Fitting a nanobody to a bacterial sulfurtransferase

A surface that mixes exposed backbone, acidic side chains and hydrophobic patches poses a chemical problem: a binder must shed water from the greasy parts without leaving the polar ones unpaired. The site on this bacterial sulfurtransferase offered such a mixture, spread over a short strand, loops and neighboring helices.

Target sequence: METTMTQSIESFPNAPAGWTPDQAVKIAKEENIELTDDHWQLIIALQEYYTKVEVPKLRQVKDALNEKFHSKGGVKYLHQVIPGGPIAAGCKMAGLEIPAGAVDKSFGSVA

Starting nanobody: EVQLVESGGGVVQPGGSLRLSCAASGFTFSRGPMYWYRQAAGIERELIASINYNGRAWYVDSVKGRFTISRDNSENTMYLQMNSLRAEDTGLYYCARVGVSSVSLSDFYRYIHWYWGQGTLVTVSS

Modelled complex:
Amino acid sequence: METTMTQSIESFPNAPAGWTPDQAVKIAKEENIELTDDHWQLIIALQEYYTKVEVPKLRQVKDALNEKFHSKGGVKYLHQVIPGGPIAAGCKMAGLEIPAGAVDKSFGSVA
Amino acid sequence: EVQLVESGGGVVQPGGSLRLSCAASGFTFSRGPMYWYRQAAGIERELIASINYNGRAWYVDSVKGRFTISRDNSENTMYLQMNSLRAEDTGLYYCARVGVSSVSLSDFYRYIHWYWGQGTLVTVSS
Repeated sequence: METTMTQSIESFPNAPAGWTPDQAVKIAKEENIELTDDHWQLIIALQEYYTKVEVPKLRQVKDALNEKFHSKGGVKYLHQVIPGGPIAAGCKMAGLEIPAGAVDKSFGSVA
Repeated sequence: EVQLVESGGGVVQPGGSLRLSCAASGFTFSRGPMYWYRQAAGIERELIASINYNGRAWYVDSVKGRFTISRDNSENTMYLQMNSLRAEDTGLYYCARVGVSSVSLSDFYRYIHWYWGQGTLVTVSS
């Protein structure tokens, strides 16, 4: 791995009112998620998509994430990043309502 | 270089009004939320209001109905109109912006970066 002093600063252009990234950190700690660049990009992508639809459905969110993360493998890749379900956890961290069907009634299965 | 400069603080009687301003530079002002925090003596800073990219506002319950946050993206300025001021509103008022940055050394992790102004003092006293 290349060792570099790289600094990039991203704002949250589509964050819901009242949301702060500290809330995402708190939720990640409760969920035993170690936040990385991919987690923050997921949060940003979800916040962006929720500006485009009033009541997103699970399939719509999946399609948007597949498009946004296409080069990395879409939602399949995101399940590697958050094995317990990238959409439910991502929405919680992003301050967004979880779409219906994102929480599977199977034990421990979350979209 | 990110800079935030608050102004408009002062001494006011209970029931009075003040309008705070936050002049911003060094980032794309319109592309993200802006925040007002306040800090009373002996208390941690608290978020009291925020305004997102499209002008939607959020307020903590203690100021809801009395304070109004707004932004003027053409002037890179955020405002806080404070009406019906109470003694408990006394404190140092900060505008804030947040970003997330990454620093790559031998591993990968991200940092939340808060940018703060110097604060403007509001004193509500009879």

All structures and binding changes described here were predicted by computation, not observed in experiments. Residues are numbered sequentially along each chain, without an antibody numbering scheme. Each variant was made from the template, meaning the best design up to that point, and compared with it. Swaps always refer to the nanobody, whose binding loops are CDR1, CDR2 and CDR3.

N52F replaced a CDR2 asparagine that rested against target A17. Basically, the swap pushed predicted binding sharply downward. No reliable bound arrangement emerged, so the new contacts were unknown. A phenyl ring was probably too large for a position so close to the target loop.

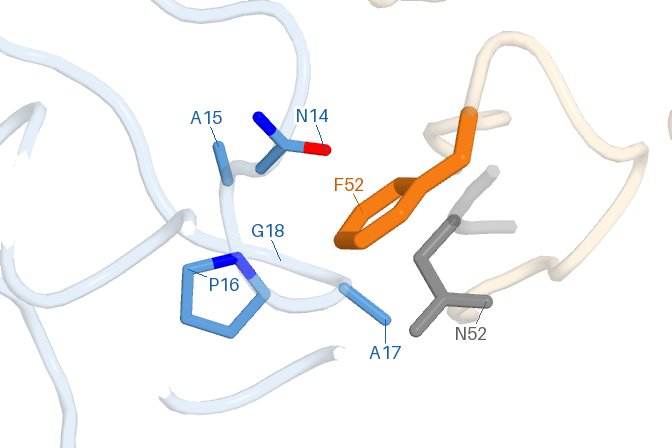
N52F beside target N14, A15, P16, A17 and G18, with the old side chain gray, the new one orange and target residues blue. Dashes in these pictures mark polar contacts in a single prediction; the text goes by what most predictions agree on, which may be fewer bonds.

G32F+G99H+S102Y changed two glycines and a serine. G32 in CDR1 grazed target F12 and P13, G99 in CDR3 skimmed target I9 through F12, and S102 shared a backbone hydrogen bond with target S8. Per the model, the combination probably impaired recognition severely. F32 met target S11, H99 met target I9, and Y102 kept the backbone bond while packing against target S8, E10 and D37 and hydrogen bonding to that glutamate. However, binder R31, P33 and N52 lost their holds on target S11, A15 and A17, respectively. Added bulk may have lifted the neighboring loops, though no single swap could be blamed.

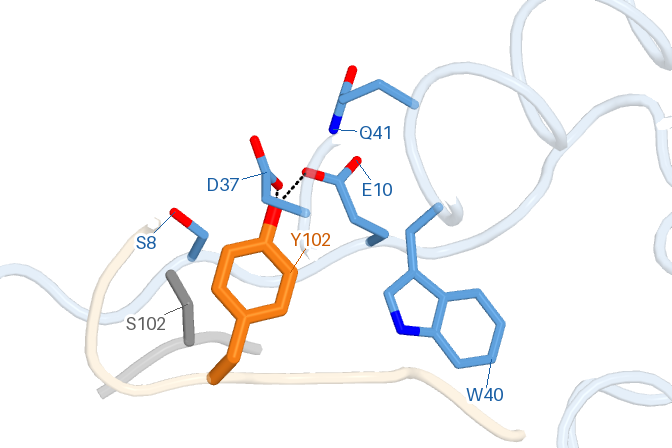
S102Y with target S8, E10, D37, W40 and Q41.

S50D+Y53F+S106R altered a serine bonded to the backbone of target G18, a tyrosine lying against target P13, N14 and T51, and a CDR3 serine with no regular partner. When these swaps were applied, computed binding went down. D50 kept the bond and R106 stayed free, but F53 lost target P13 and binder P33 lost target A15. Partly burying the aspartate's charge was one possible cost, although the swaps were not separated.

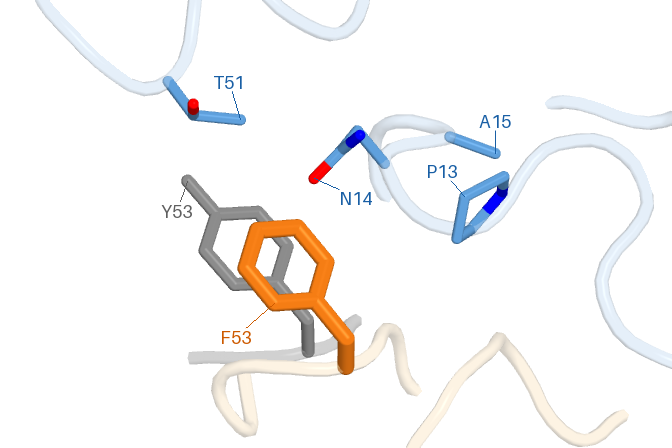
Y53F with target P13, N14, A15 and T51.

L105I moved the branch point of a CDR3 side chain that had no lasting contact with the target. In essence, predicted binding went nowhere. I105 reached target T4, while binder S102 lost its backbone bond to target S8. The gain and loss may have offset each other, and the swap was not kept.

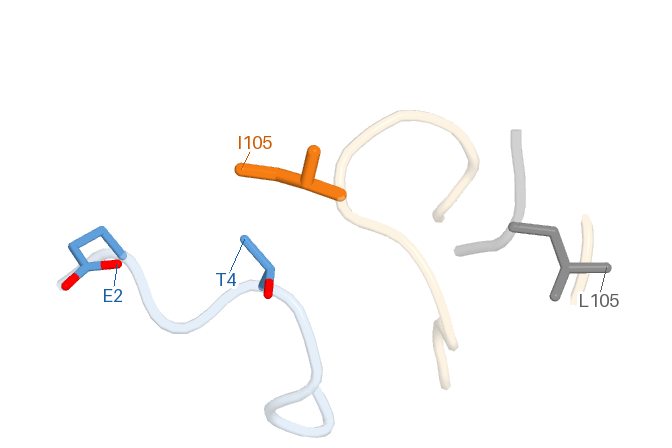
L105I near target E2 and T4, with the old binder laid onto the new pose.

D107N removed a negative charge from another CDR3 residue without a steady partner. According to the model, recognition probably remained intact. N107 was equally unengaged, suggesting that this charge mattered little despite the site's acidic residues. The template retained D107.

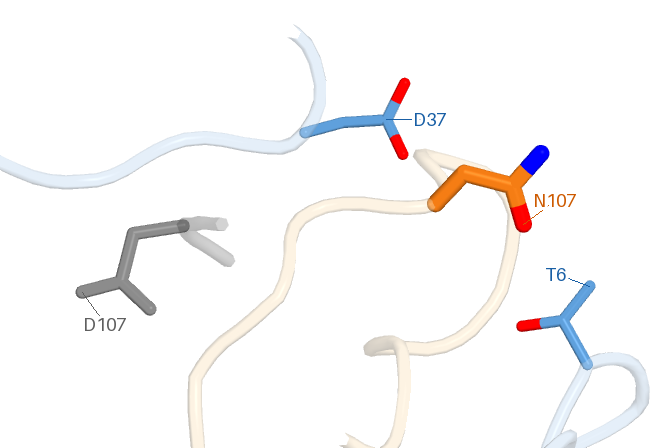
D107N near target T6 and D37, with the old binder laid onto the new pose.

Y115R replaced a CDR3 tyrosine that only brushed target I9. With this swap in place, expected binding fell. R115 found no steady partner and the nanobody shifted. Binder V100 moved its backbone bond from target E10 to I9, binder S102 lost its bond to target S8, and binder I112 left target W40. The tyrosine may have held CDR3 in register with the target strand, a supporting role that needs little direct contact.

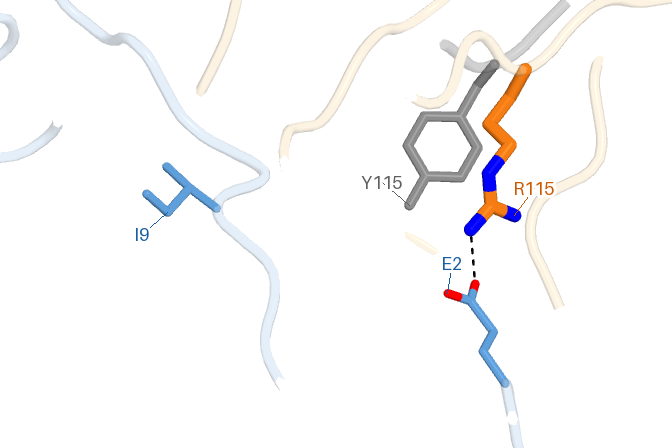
Y115R with target E2 and I9.

L105W put a large indole in place of the unengaged CDR3 leucine. Overall, the swap left modelled binding about where it was. W105 packed against target D37 and I44 and formed a backbone hydrogen bond with that aspartate. These added contacts did not explain the flat result, and L105 stayed.

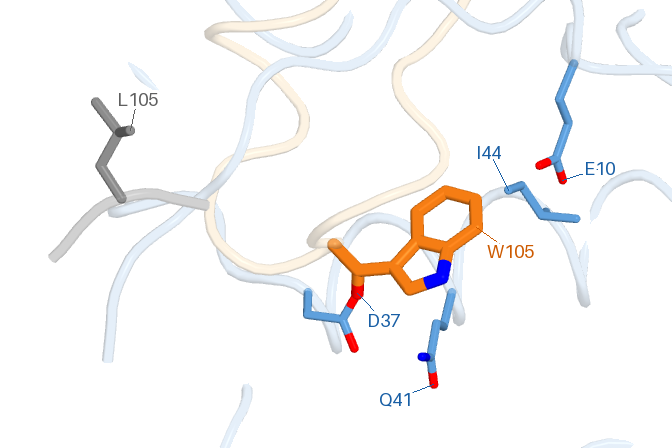
L105W near target E10, D37, Q41 and I44, with the old binder laid onto the new pose.

I112M exchanged a branched CDR3 side chain nestled among target P21, V25 and W40 for a flexible one. The model indicated that recognition probably suffered. M112 lost target V25, and binder S102 lost its bond to target S8, although binder F108 and Y109 picked up target W40 and V25, respectively. Isoleucine's stiffer shape may have seated the loop better on this hydrophobic patch.

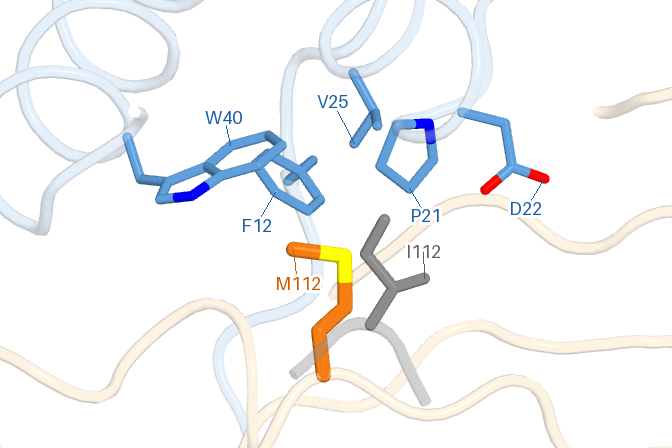
I112M with target F12, P21, D22, V25 and W40.

Y35H shortened a CDR1 residue that hydrogen bonded to the backbone of target W19 and leaned on target T20. Once the swap was made, predicted binding dropped steeply. The nanobody could no longer be placed with confidence. Histidine can form hydrogen bonds too, but it likely lacked the reach of the tyrosine hydroxyl.

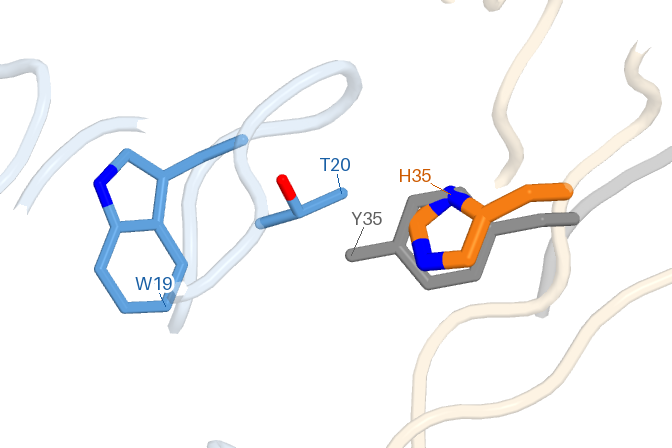
Y35H with target W19 and T20.

R110S removed a CDR3 arginine that lay against target D37 and W40 and formed a salt bridge with the aspartate. On balance, computed binding moved neither way. S110 hydrogen bonded to target D37 instead. Salt bridges often barely repay the cost of stripping water from their charges, which may be why a neutral bond sufficed. The template kept R110.

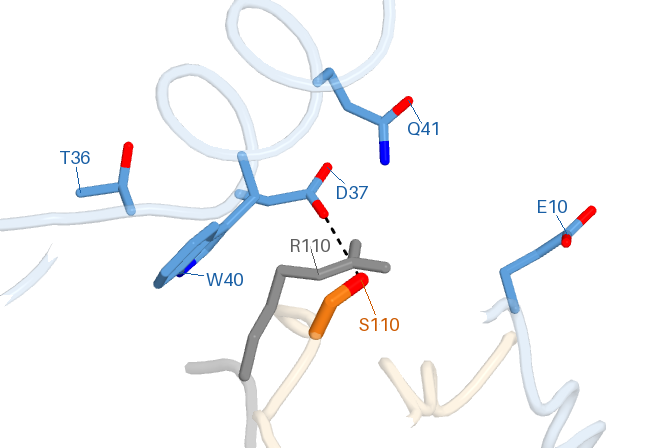
R110S with target E10, T36, D37, W40 and Q41.

Y53F+V98Q+F108V changed the tyrosine on target P13, N14 and T51, a CDR3 valine on target P21, and a phenylalanine with no consistent contact. Per the model, recognition was probably much poorer. F53 again lost target P13, Q98 still touched target P21, and V108 grazed target W40. Binder R31, P33 and N52 all lost contacts with the target loop. A longer, polar side chain against proline was a plausible culprit, but its effect was not isolated.

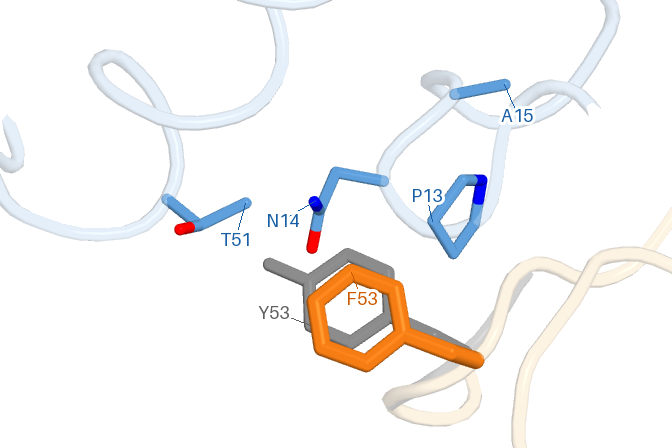
Y53F alongside target P13, N14, A15 and T51.

S50K+N52D+A57I reworked CDR2, where S50 bonded to the backbone of target G18, N52 rested on target A17, and A57 lightly touched the same alanine. When these swaps were introduced, expected binding went far down. No dependable complex was obtained. Extra bulk and charge probably suited this small, uncharged stretch of the target poorly, though each swap's share was unknown.

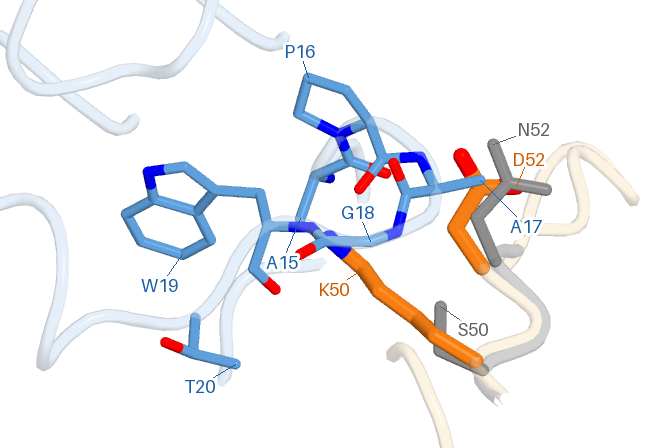
S50K and N52D near target A15 through T20, with the variant laid onto the earlier design's pose.

G32Y added a ring to the CDR1 glycine that grazed target F12 and P13. Put simply, the swap drove predicted binding steeply downward. The model found no convincing placement. Together with the earlier variant containing G32F, this suggested that the position had no room for an aromatic ring, or needed glycine's backbone freedom.

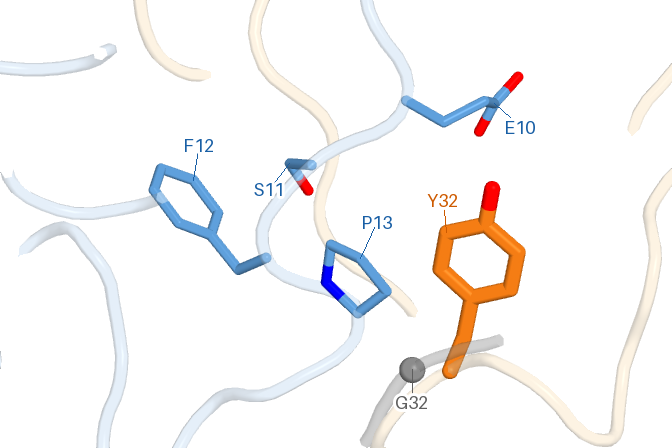
G32Y with target E10, S11, F12 and P13.

G99F added a ring to the CDR3 glycine that skimmed target I9 through F12. By the model's account, it probably enhanced recognition. F99 packed against target I9 and S11, and binder V100 gained target P21, although binder I112 lost target W40. Side chains alternate sides along an extended backbone, so target I9 and S11 likely offered a shared face for the ring to cover. The earlier G99H had come with other swaps and so had said little about this position alone. G99F became the template.

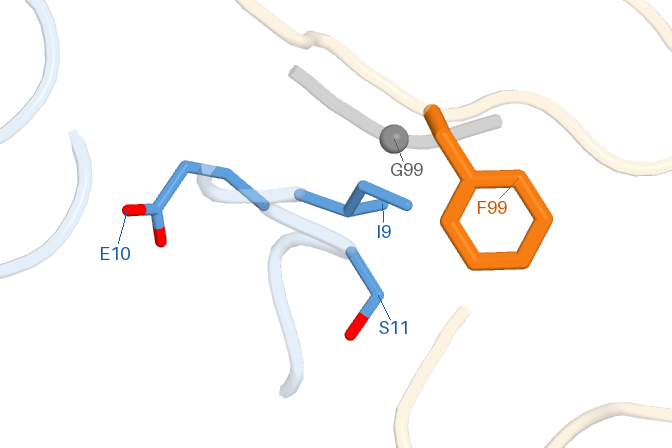
G99F with target I9, E10 and S11.

S101V replaced a small polar CDR3 residue that sat against target I9. With the swap applied, modelled binding fell a long way. V101 touched target Q7 as well as I9, and binder R110 gained packing against target D37, so the contacts did not account for the loss. Branching may have strained the loop, or the hydroxyl may have supported its shape. S101 stayed.

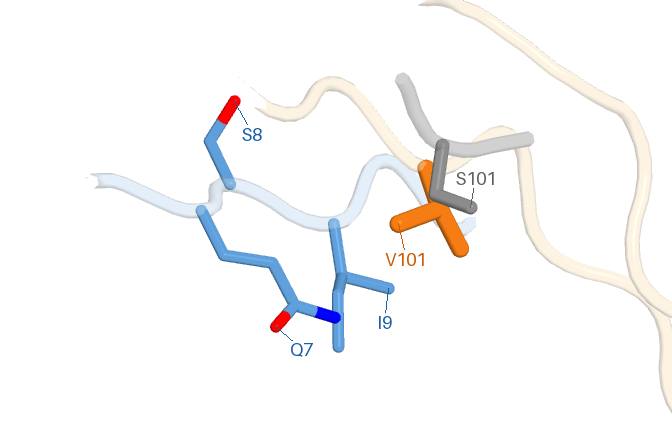
S101V with target Q7, S8 and I9.

V100I added one carbon to a residue that paired its backbone with target E10 and packed against target F12, P21 and W40. Basically, the swap pushed predicted binding upward. I100 kept the backbone bond and the aromatic neighbors, trading packing on target P21 for E10. Binder F99 also reached target E10, binder F108 gained a backbone bond with target D37, and binder Y109 bonded to target E34. A fuller hydrophobic fit may have settled the rest of CDR3. V100I joined G99F in the template.

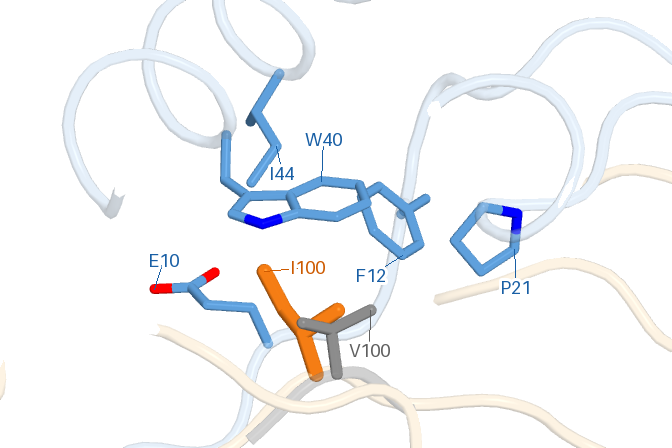
V100I with target E10, F12, P21, W40 and I44.

V98W greatly enlarged the valine resting on target P21. In the model, this probably damaged recognition badly. No trustworthy bound structure resulted. As the variant containing V98Q had also fared poorly, the space beside the proline seemed to suit a compact nonpolar residue.

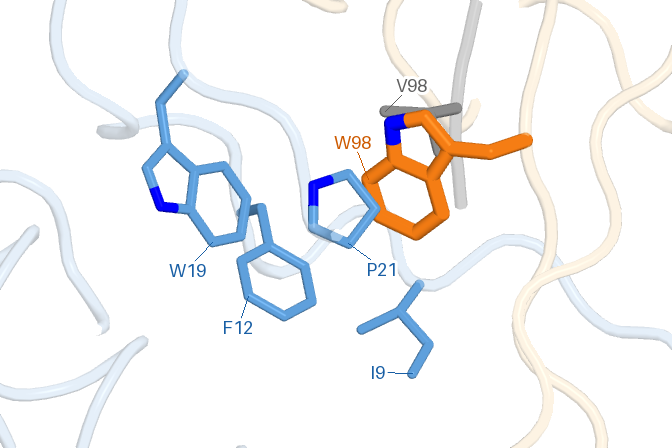
V98W with target I9, F12, W19 and P21.

Y109L removed a tyrosine that hydrogen bonded to target E34 and lay against target E34 and T36. When it was applied, computed binding stayed roughly flat. L109 only brushed target L35, binder R110 gained a bond to target S8, and binder F99 lost target E10. The tyrosine's contacts were apparently either modest in value or compensated. The swap was not carried forward.

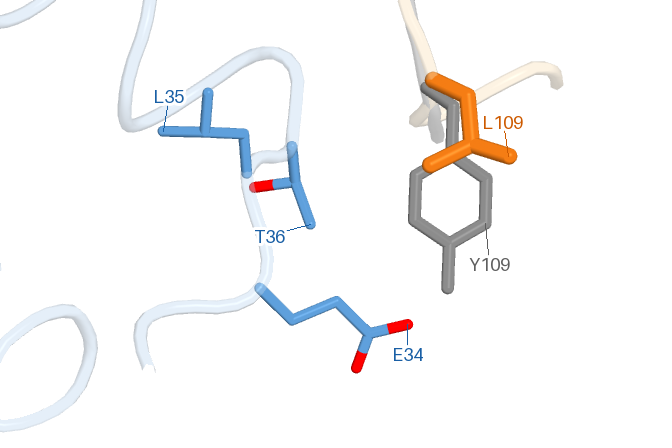
Y109L with target E34, L35 and T36.

N52A+Y53S+F108I made three side chains smaller. In this template, N52 only grazed target A15 through A17, Y53 lay against target P13, N14 and T51, and F108 touched target T36 while pairing its backbone with target D37. Taken together, the swaps moved predicted binding upward. A52 packed against target A17, S53 hydrogen bonded to the backbone of target P13, and I108 preserved the phenylalanine's contacts. Binder P33 gained target F12, while binder I112 lacked contact with target W40. A slimmer CDR2 may have let the target loop sit closer, but the credit belonged to the set, which entered the template.

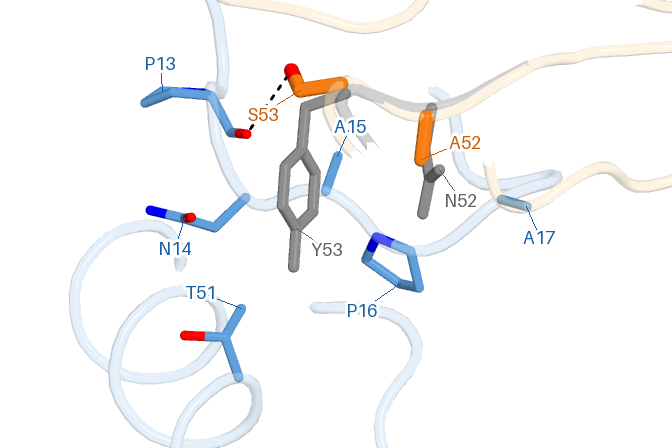
Y53S and N52A with target P13 through A17 and T51.

The best design overall was therefore N52A+Y53S+G99F+V100I+F108I. It was predicted to bind far better than the starting nanobody, with a confidently modelled interface.

Final sequence: EVQLVESGGGVVQPGGSLRLSCAASGFTFSRGPMYWYRQAAGIERELIASIASNGRAWYVDSVKGRFTISRDNSENTMYLQMNSLRAEDTGLYYCARVFISSVSLSDIYRYIHWYWGQGTLVTVSS

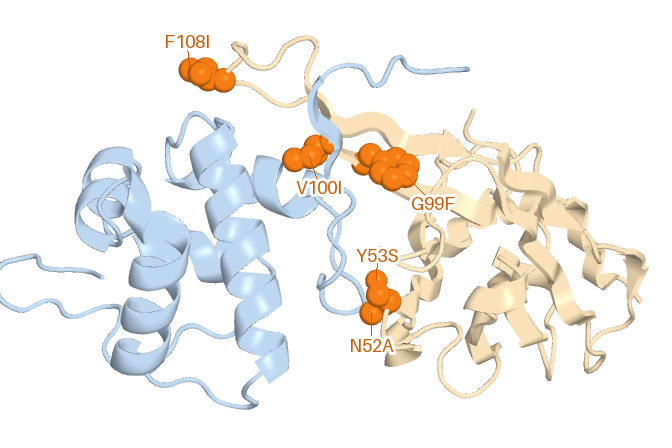
The whole final complex, with the target pale blue, the binder pale orange and side chains that differ from the start as orange spheres.

For this target, the predictions favored a CDR3 running along the exposed strand, with the backbones of binder positions 100 and 102 bonded to target E10 and S8. Hydrophobic size had to be matched position by position: phenylalanine at 99 over target I9 and S11, isoleucine at 100 against target F12 and W40, compact valine at 98 on target P21, and isoleucine rather than methionine at 112. Serine was preferred at 101, and tyrosine at 115 appeared to support the arrangement.

Along the target loop, the predictions favored neutral hydrogen bonds to backbone, from binder Y35 to target W19 and binder S50 to target G18. Small residues at binder positions 52 and 53 were favored in combination with I108, whose backbone paired with target D37. Binder W58 on target A17 and G18, and binder W114 on target T20 and D22, persisted but were never varied, while positions 105, 107, 109 and 110 tolerated the swaps tried without benefit. The changes to avoid were aromatic bulk at binder positions 32, 52 and 98, valine at 101, a shorter reach at 35 and, less certainly, new charges at 50 and 52.